A leucine on a beta strand of the target, a bacterial DsrE family protein, marks this site: all three binding loops of the starting nanobody reach it. The structures and binding effects described here are computed predictions, and none comes from experiment.

Target sequence: MKLGIIIYSDDPETVWNTFRFALKATEEGELVTVFLTGRGVEADTDVLDTGRFEVNELKRRFLAAGGVLLCCGTCSMTLRGKTPVSASKGGLKDMLDIIRDSDRVLTF

Starting nanobody: EVQLVESGGGLVQPGRSLTLSCAASGFSFRFILMGWYRQAPGKQRELVAAIRFKSKKYADSVKGRFTISRDNAKNSIYLQMNSLRPEDTALYYCAASYGAYRPQYWGQGTQVTVSS

Here is the predicted structure of the unmutated complex.
Amino acid sequence: MKLGIIIYSDDPETVWNTFRFALKATEEGELVTVFLTGRGVEADTDVLDTGRFEVNELKRRFLAAGGVLLCCGTCSMTLRGKTPVSASKGGLKDMLDIIRDSDRVLTF
Amino acid sequence: EVQLVESGGGLVQPGRSLTLSCAASGFSFRFILMGWYRQAPGKQRELVAAIRFKSKKYADSVKGRFTISRDNAKNSIYLQMNSLRPEDTALYYCAASYGAYRPQYWGQGTQVTVSS
């Protein structure tokens, strides 16, 4: 199945568990696309990788397993002055496309 | 309706290059898993290369010689095959999957023959 995951949260434990789930689903053969929006764009910075919640390692494994990661360019660059580290830049068109094309959509 | 149309097959000499193309229609192309499979006579169909977004995967037998790519504007994927060998002779299929590891849609195939 195609699984869309939208991350609004910048809470490290929430983001960490979301990527744990995204990686598990990808390893089980699902086509997973993650879109970071709002405060969730902070998941693609070193700020959330606190040692306890190793978000960057999970992101790396997710991408290596064939996962797709995008982030809102307005939310990261325009509003926060931050350049995405691992994610491809996207926008509202991409988020709408993910929602249209996914069999399931989850938000965190 | 999903349609996959391969092109670019032919007869080539060993050591030469060939580019296969697959035009896709009838679905959102951007986040789907697509790939190239091949079947030699008397053999099982085997994965050659797969692509999803920026992620690429290759069979060990073609690593370093074959390159998969995609063009979102043309809804197409490509297979650049360099340093062709007689064992690359096969019917090459474009394939697409909406989930799971097994492709759900196939093209008709394009023949690649590598011989002197």
């Amino acid at each position: 199945m195609k699984l869309g995951i939208i991350i609004y949260s910048d809470d490290p434990e929430t983001v960490w568990n979301t990527f744990r789930f995204a990686l598990k689903a990808t390893e089980e053969g699902e086509l997973v696309t993650v879109f970071l929006t709002g405060r969730g764009v902070e998941a693609d910075t070193d700020v959330l990788d606190t040692g306890r919640f190793e978000v960057n390692e999970l992101k790396r494994r997710f991408l290596a397993a064939g996962g797709v990661l995008l982030c809102c360019g307005t939310c990261s660059m325009t509003l926060r002055g931050k350049t995405p580290v691992s994610a491809s830049k996207g926008g509202l068109k991409d988020m709408l496309d993910i929602i249209r094309d996914s069999d399931r959509v989850l938000t965190f | 309706e999903v349609q996959l149309v391969e092109s670019g097959g032919g007869l080539v000499q060993p050591g030469r290059s060939l580019t296969l193309s697959c035009a896709a229609s009838g679905f959102s192309f951007r986040f789907i898993l697509m790939g190239w499979y091949r079947q030699a006579p008397g053999k099982q169909r085997e994965l050659v290369a797969a692509i999803r977004f920026k992620s690429k995967k290759y069979a060990d037998s073609v690593k370093g010689r074959f390159t998969i790519s995609r063009d979102n504007a043309k809804n197409s994927i490509y297979l650049q095959m360099n340093s062709l060998r007689p064992e690359d002779t096969a019917l090459y299929y474009c394939a697409a999957s909406y989930g799971a590891y097994r492709p759900q849609y196939w093209g008709q195939g394009t023949q690649v023959t590598v011989s002197s």

Numbering is sequential along each chain and follows no antibody scheme. The leucine is target Leu31, which the nanobody meets with Leu33 and Arg52. Nearby, target Val68, Leu70 and Ile98 form a hydrophobic patch, bordered by a helix bearing Asp94, Asp97 and Asp101. Each variant makes replacements in the incumbent, the best nanobody so far, and is compared with it.

Problem: Binder Ser97 in CDR3 grazes target Leu31. Should I expect Ser97→Ala to leave binding intact, or change it?

Solution: Expect it to stay about intact. Ala97 makes the same faint contact, suggesting that the hydroxyl adds little. The starting design remains the incumbent.

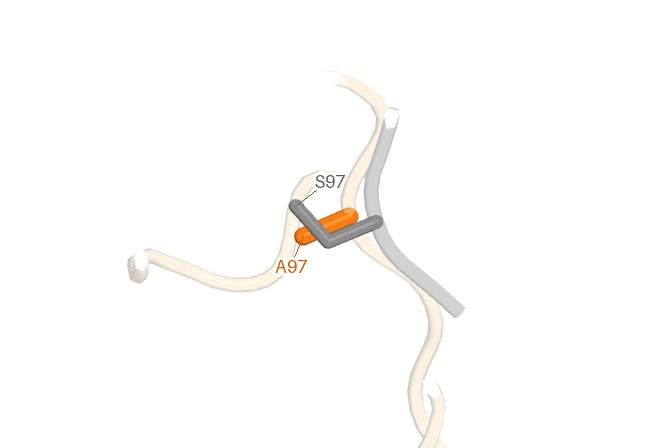
Ser97→Ala appears with the old side chain gray and the new one orange; target residues, blue in close-ups, are too distant to be drawn here. The close-ups each come from a single predicted structure, whose polar contacts are dashed; the text follows the consensus of the predictions, so the two can differ.

Problem: Binder Ser28 in CDR1 hydrogen-bonds to target Asp101, and binder Ser97 brushes target Leu31. What happens to predicted binding with Ser28→Asp + Ser97→Pro?

Solution: It gets weaker, and the incumbent stays. The variant cannot be placed reliably on the target. Its aspartate may repel target Asp101, or its proline may distort CDR3.

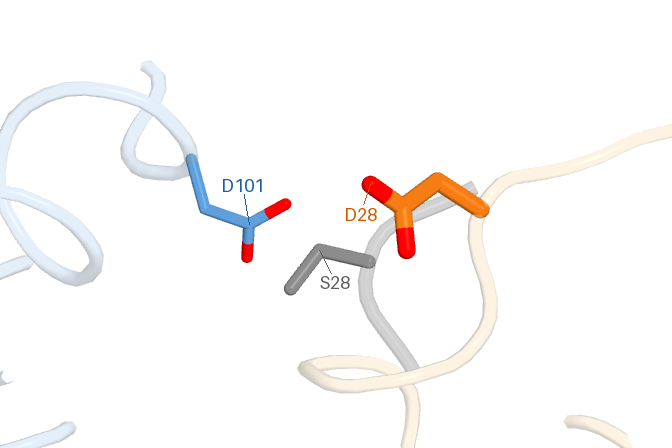
Ser28→Asp is shown with target Asp101.

Problem: Binder Lys54 in CDR2 hydrogen-bonds to target Ser88. In the model, does Lys54→Ser tighten or loosen the complex?

Solution: It loosens the modelled complex and is dropped. No dependable arrangement emerges, so it is only an inference that serine is too small for this position.

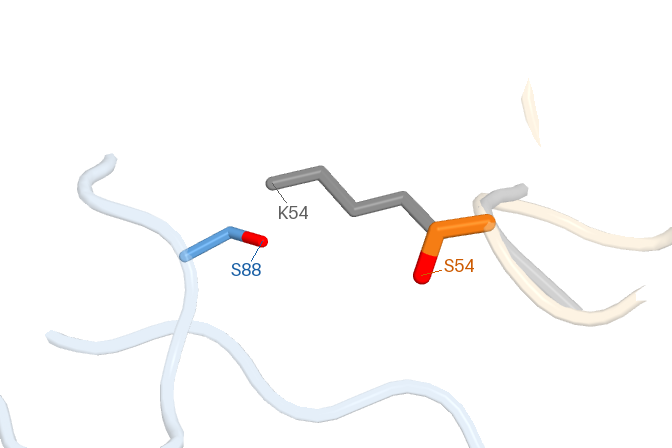
Lys54→Ser is laid onto the earlier design's pose beside target Ser88.

Problem: Binder Arg52 in CDR2 lies against target Leu31 and Val68, and hydrogen-bonds to target Thr33 and the backbone of Val32 and Gly66. Binder Gly99 in CDR3 skims target Met1, Gly29 and Leu31. How would binding shift with Arg52→Tyr + Gly99→Ile?

Solution: It is predicted to weaken, and neither replacement is kept. The new contacts are uncertain. Tyrosine probably cannot reproduce arginine's spread of hydrogen bonds, though isoleucine could also crowd CDR3.

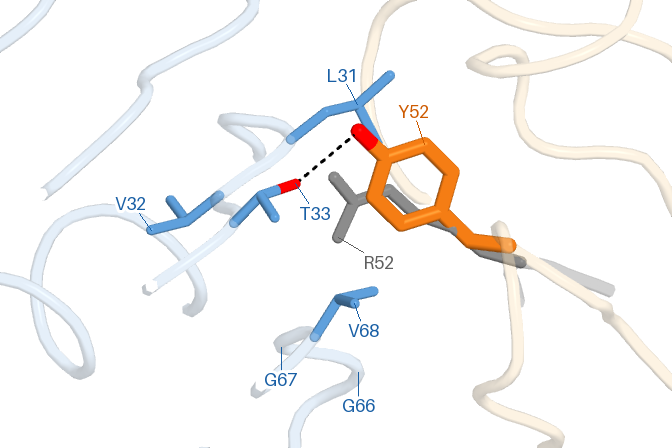
Arg52→Tyr is shown with target Leu31, Val32, Thr33, Gly66 and Val68.

Problem: Binder Phe31 in CDR1 rests on target Thr33, Val68, Leu70 and Ile98, while binder Arg52 bridges the target strands bearing Leu31 and Val68. I only have budget for predicted gains. Does Phe31→Tyr + Arg52→Leu qualify?

Solution: It doesn't; predicted binding goes down, with no trustworthy placement. Leucine has no side-chain hydrogen bonds to offer, and tyrosine may bury a hydroxyl in the hydrophobic patch. Either could be responsible.

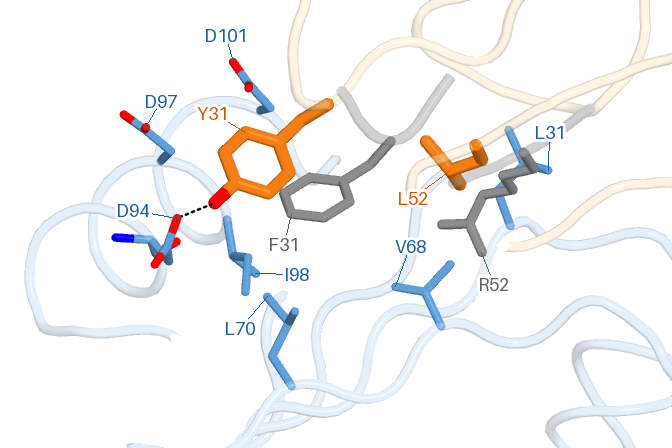
Phe31→Tyr + Arg52→Leu is shown among target residues including Leu31, Val68, Leu70 and Ile98.

Problem: Binder Lys54 hydrogen-bonds to target Ser88, and binder Ala100 in CDR3 just reaches target Met1 and Gly29. Should I expect Lys54→Glu + Ala100→Lys to change binding?

Solution: Expect a change for the worse, so the incumbent stands. The geometry is unresolved. A negative charge at position 54 may suit this acidic site poorly, but the pair does not isolate that effect.

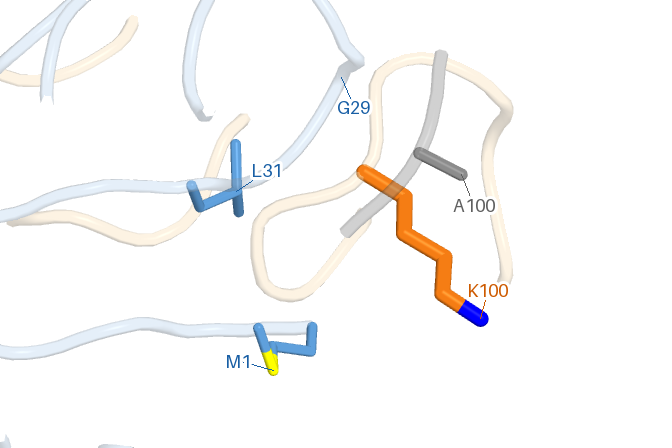
Ala100→Lys is laid onto the earlier design's pose near target Met1, Gly29 and Leu31.

Problem: Binder Arg30 in CDR1 forms a salt bridge with target Asp94, and binder Ser55 in CDR2 lightly meets target Leu63 and Gly66. What happens if we go with Arg30→Lys + Ser55→Asn?

Solution: Predicted binding improves, and this variant becomes the incumbent. Lys30 pairs with both target Asp94 and Asp97, and lies against the latter, as binder Phe31 now does. Asn55 hydrogen-bonds to the backbone of target Gly67. Better charge pairing and the amide's longer reach may both contribute.

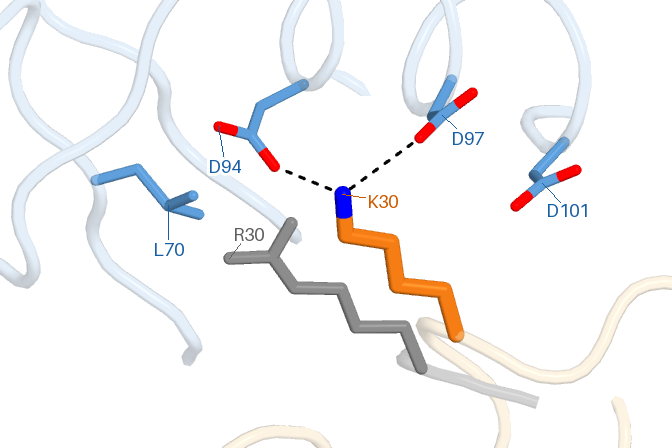
Arg30→Lys is shown with target Leu70, Asp94, Asp97 and Asp101.

Problem: Binder Lys54 now only grazes target Ser88, and binder Tyr98 in CDR3 brushes target Met1, Lys2 and Leu31. Does Lys54→Glu + Tyr98→Thr tighten or loosen the modelled complex?

Solution: It loosens the modelled complex greatly and is discarded. No clear binding mode remains, which such faint contacts hardly explain. The charge reversal or the missing aromatic ring could be to blame.

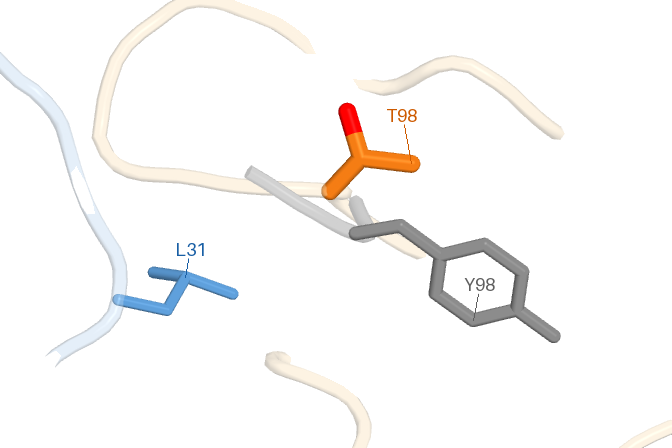
Tyr98→Thr is laid onto the earlier design's pose beside target Leu31.

Problem: Binder Phe53 in CDR2 sits against target Val68, Leu70 and Ser88. How would binding shift if the binder took on Phe53→Ile?

Solution: It is predicted to weaken sharply, so Phe53 stays. The variant finds no convincing fit. Since isoleucine is also hydrophobic, this lone replacement suggests that the patch needs a broad, flat ring.

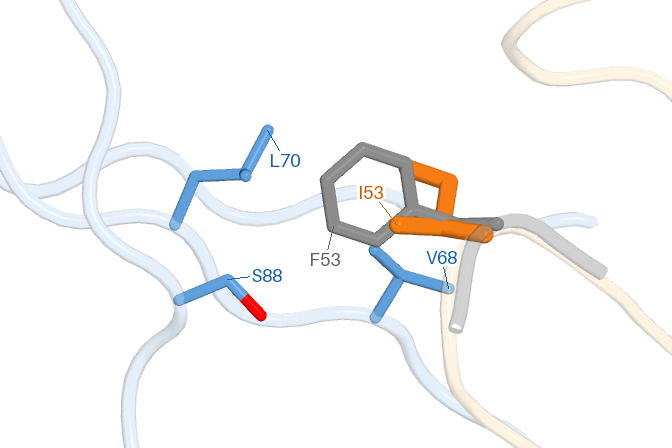
Phe53→Ile is shown with target Val68, Leu70 and Ser88.

Problem: Binder Arg52 covers target Leu31 and Val68 and hydrogen-bonds to target Thr33 and the Val32 backbone; binder Ser97 skims target Leu31. If I can fund only predicted improvements, does Arg52→Ile + Ser97→Phe qualify?

Solution: It doesn't; predicted binding falls steeply, and the contacts cannot be read with confidence. Every variant lacking Arg52 fares worse, which hints that its hydrogen bonds matter. Each also carries another replacement, however, here a bulky ring that may disturb CDR3.

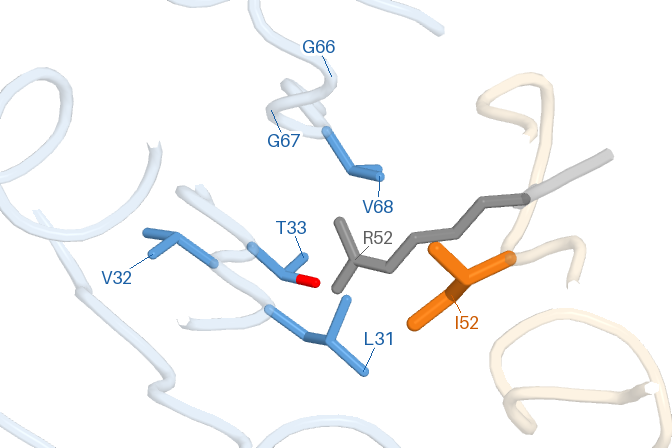
Arg52→Ile is shown with target Leu31, Val32, Thr33, Gly66 and Val68.

Problem: Binder Phe53 covers target Val68, Leu70 and Ser88. Binder Tyr101 in CDR3 leans on target Gly29 and hydrogen-bonds to the backbone of target Glu27. Should I expect Phe53→Asp + Tyr101→His to leave binding intact?

Solution: Expect a large change for the worse; the incumbent holds. The model settles on no reliable complex. Burying aspartate against hydrophobic residues is probably costly, and histidine may fall short of the backbone that tyrosine reaches.

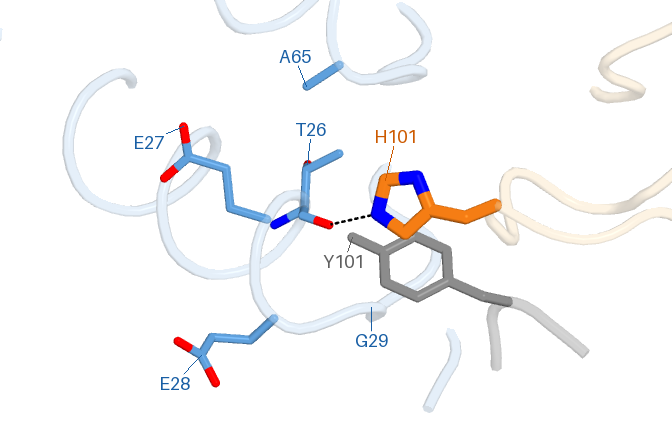
Tyr101→His is shown with target Thr26, Glu27, Glu28, Gly29 and Ala65.

Problem: Binder Ile32 in CDR1 and Lys56 in CDR2 make no lasting contact with the target. What happens to binding with Ile32→Thr + Lys56→Ile?

Solution: It improves in the prediction, and both replacements are carried forward. Thr32 hydrogen-bonds to target Lys2, while Ile56 still lacks a steady partner. Binder Asn55 and Ala100 settle against target Gly66 and Gly29 respectively, and binder Tyr98 hydrogen-bonds backbone to backbone with target Met1. The new hydroxyl is a plausible cause, though Ile56 may help indirectly.

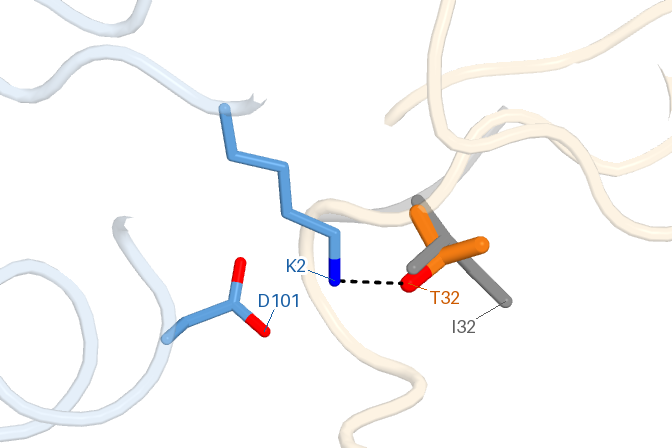
Ile32→Thr is shown with target Lys2 and Asp101.

Problem: Binder Phe53 rests on target Val68, Leu70 and Ser88, and binder Ala100 adjoins target Gly29, their backbones hydrogen-bonded. Does Phe53→Tyr + Ala100→Lys tighten or loosen the modelled complex?

Solution: Neither; it is roughly unchanged, and the incumbent stays. Tyr53 covers the same residues, consistent with a need for a ring. Lys100 keeps alanine's contacts and adds hydrogen bonds to the backbone of target Thr26 and Ala65, while binder Asn55 eases off target Gly66. Extra hydrogen bonds need not bring a net gain.

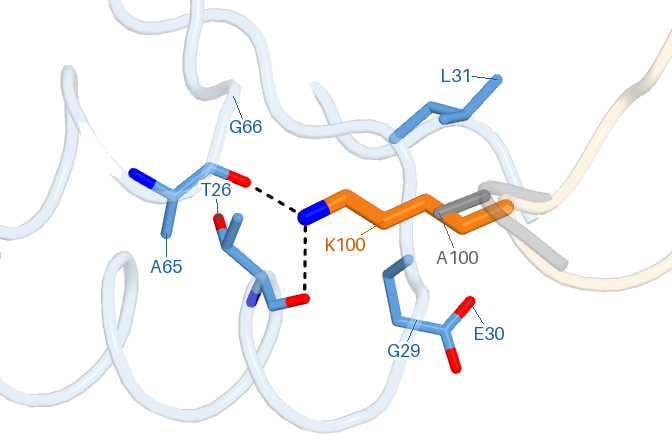
Ala100→Lys is shown among target residues including Thr26, Gly29 and Ala65.

Problem: Binder Phe29 in CDR1 has no consistent target contact, and binder Lys54 just reaches target Ser88. How would binding shift with Phe29→Ile + Lys54→Leu?

Solution: It is predicted to strengthen, giving a new incumbent. Neither new side chain gains a contact. Binder Tyr101 now lies against target Glu28 and hydrogen-bonds to its backbone, while binder Ser28 and Asn55 lose close packing with target Asp101 and Gly66 respectively. The contacts offer no clear explanation, but position 54 evidently need not be positive in this design.

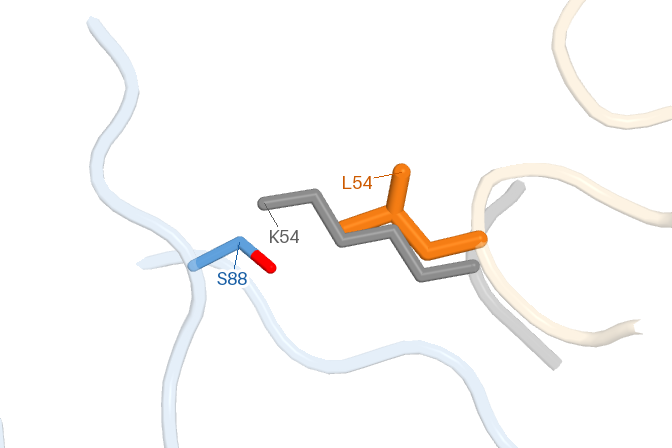
Lys54→Leu is shown with target Ser88.

Problem: Binder Thr32 hydrogen-bonds to target Lys2, and binder Asn55 to the backbone of target Gly66 and Gly67. My budget covers only predicted gains. Does Thr32→Met + Asn55→Tyr qualify?

Solution: It doesn't; predicted binding goes down. Met32 lies along target Lys2 and Tyr55 against target Ala65 and Gly66, without the former hydrogen bonds. Binder Ser28 also loses its bond to target Asp101, and binder Lys30 its packing against target Asp97. Bulk seems a poor substitute for these polar contacts.

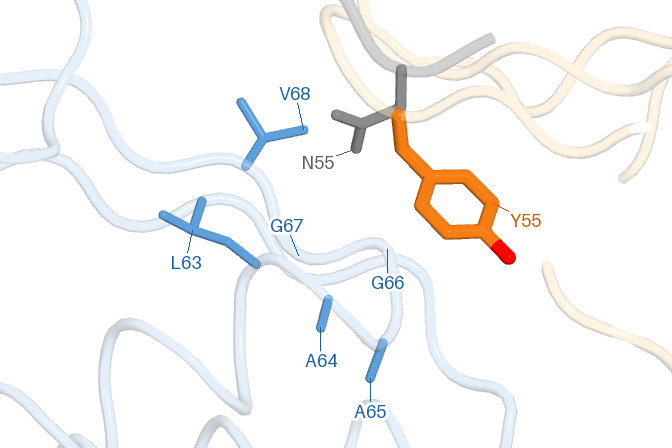
Asn55→Tyr is shown with the target stretch from Leu63 to Val68.

Problem: Binder Pro103 in CDR3 makes no persistent contact with the target. Should I expect Pro103→Trp to leave binding intact, or change it?

Solution: Expect a change for the better; the variant becomes the incumbent. Trp103 has no steady target partner either, and binder Tyr101 loses its hydrogen bond to the backbone of target Glu28. The contacts do not explain the gain, which may come from how CDR3 is supported.

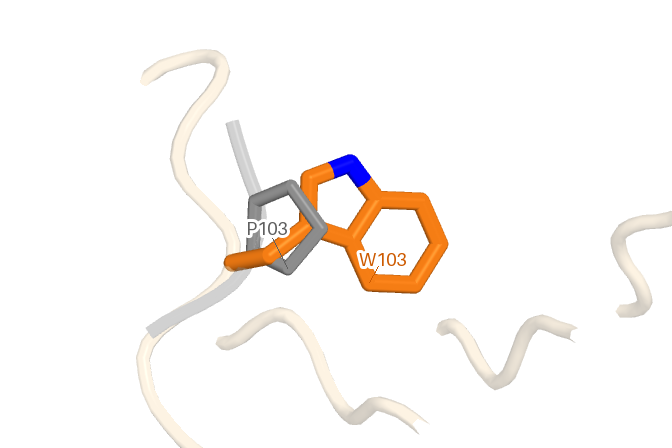
Pro103→Trp is shown with no target residue close enough to be drawn.

The best design overall carries Phe29→Ile + Arg30→Lys + Ile32→Thr + Lys54→Leu + Ser55→Asn + Lys56→Ile + Pro103→Trp. It is predicted to bind far better than the start, and its interface is modelled with confidence.

Final nanobody: EVQLVESGGGLVQPGRSLTLSCAASGFSIKFTLMGWYRQAPGKQRELVAAIRFLNIKYADSVKGRFTISRDNAKNSIYLQMNSLRPEDTALYYCAASYGAYRWQYWGQGTQVTVSS

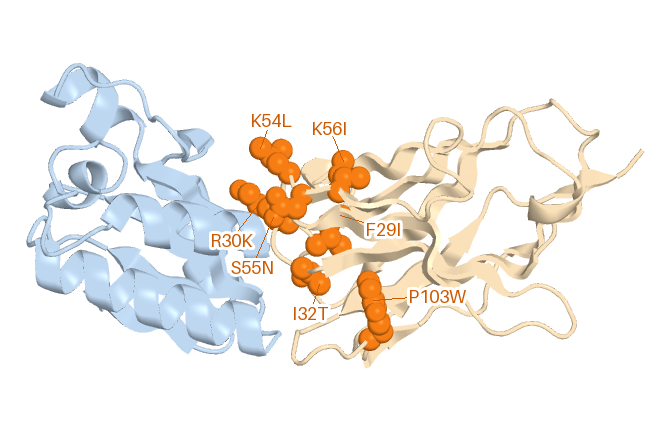
The whole final complex is shown with the target pale blue, the binder pale orange and side chains that differ from the start as orange spheres.

Against this target, the predictions favor aromatic rings at binder positions 31 and 53, over target Val68 and Leu70. The evidence is clearest at 53, where tyrosine appears tolerated and isoleucine is not. Beside them, binder Leu33 and Arg52 cover target Leu31, with the arginine also hydrogen-bonding to target Thr33 and nearby backbone.

Around that core, they favor well-matched polar side chains: binder Lys30 for target Asp94 and Asp97, binder Ser28 for target Asp101, binder Thr32 for target Lys2, and binder Asn55 for the backbone at target Gly66. In CDR3, Tyr98 and Tyr101 hold the target's N-terminus and its Glu27 to Gly29 stretch, while Trp103 seems to help indirectly.

They disfavor serine at binder position 54. On the less certain evidence of paired replacements, they also discourage acids at binder positions 28, 53 and 54, bulky residues at 32 and 55, and the loss of Arg52, Tyr98 or Tyr101.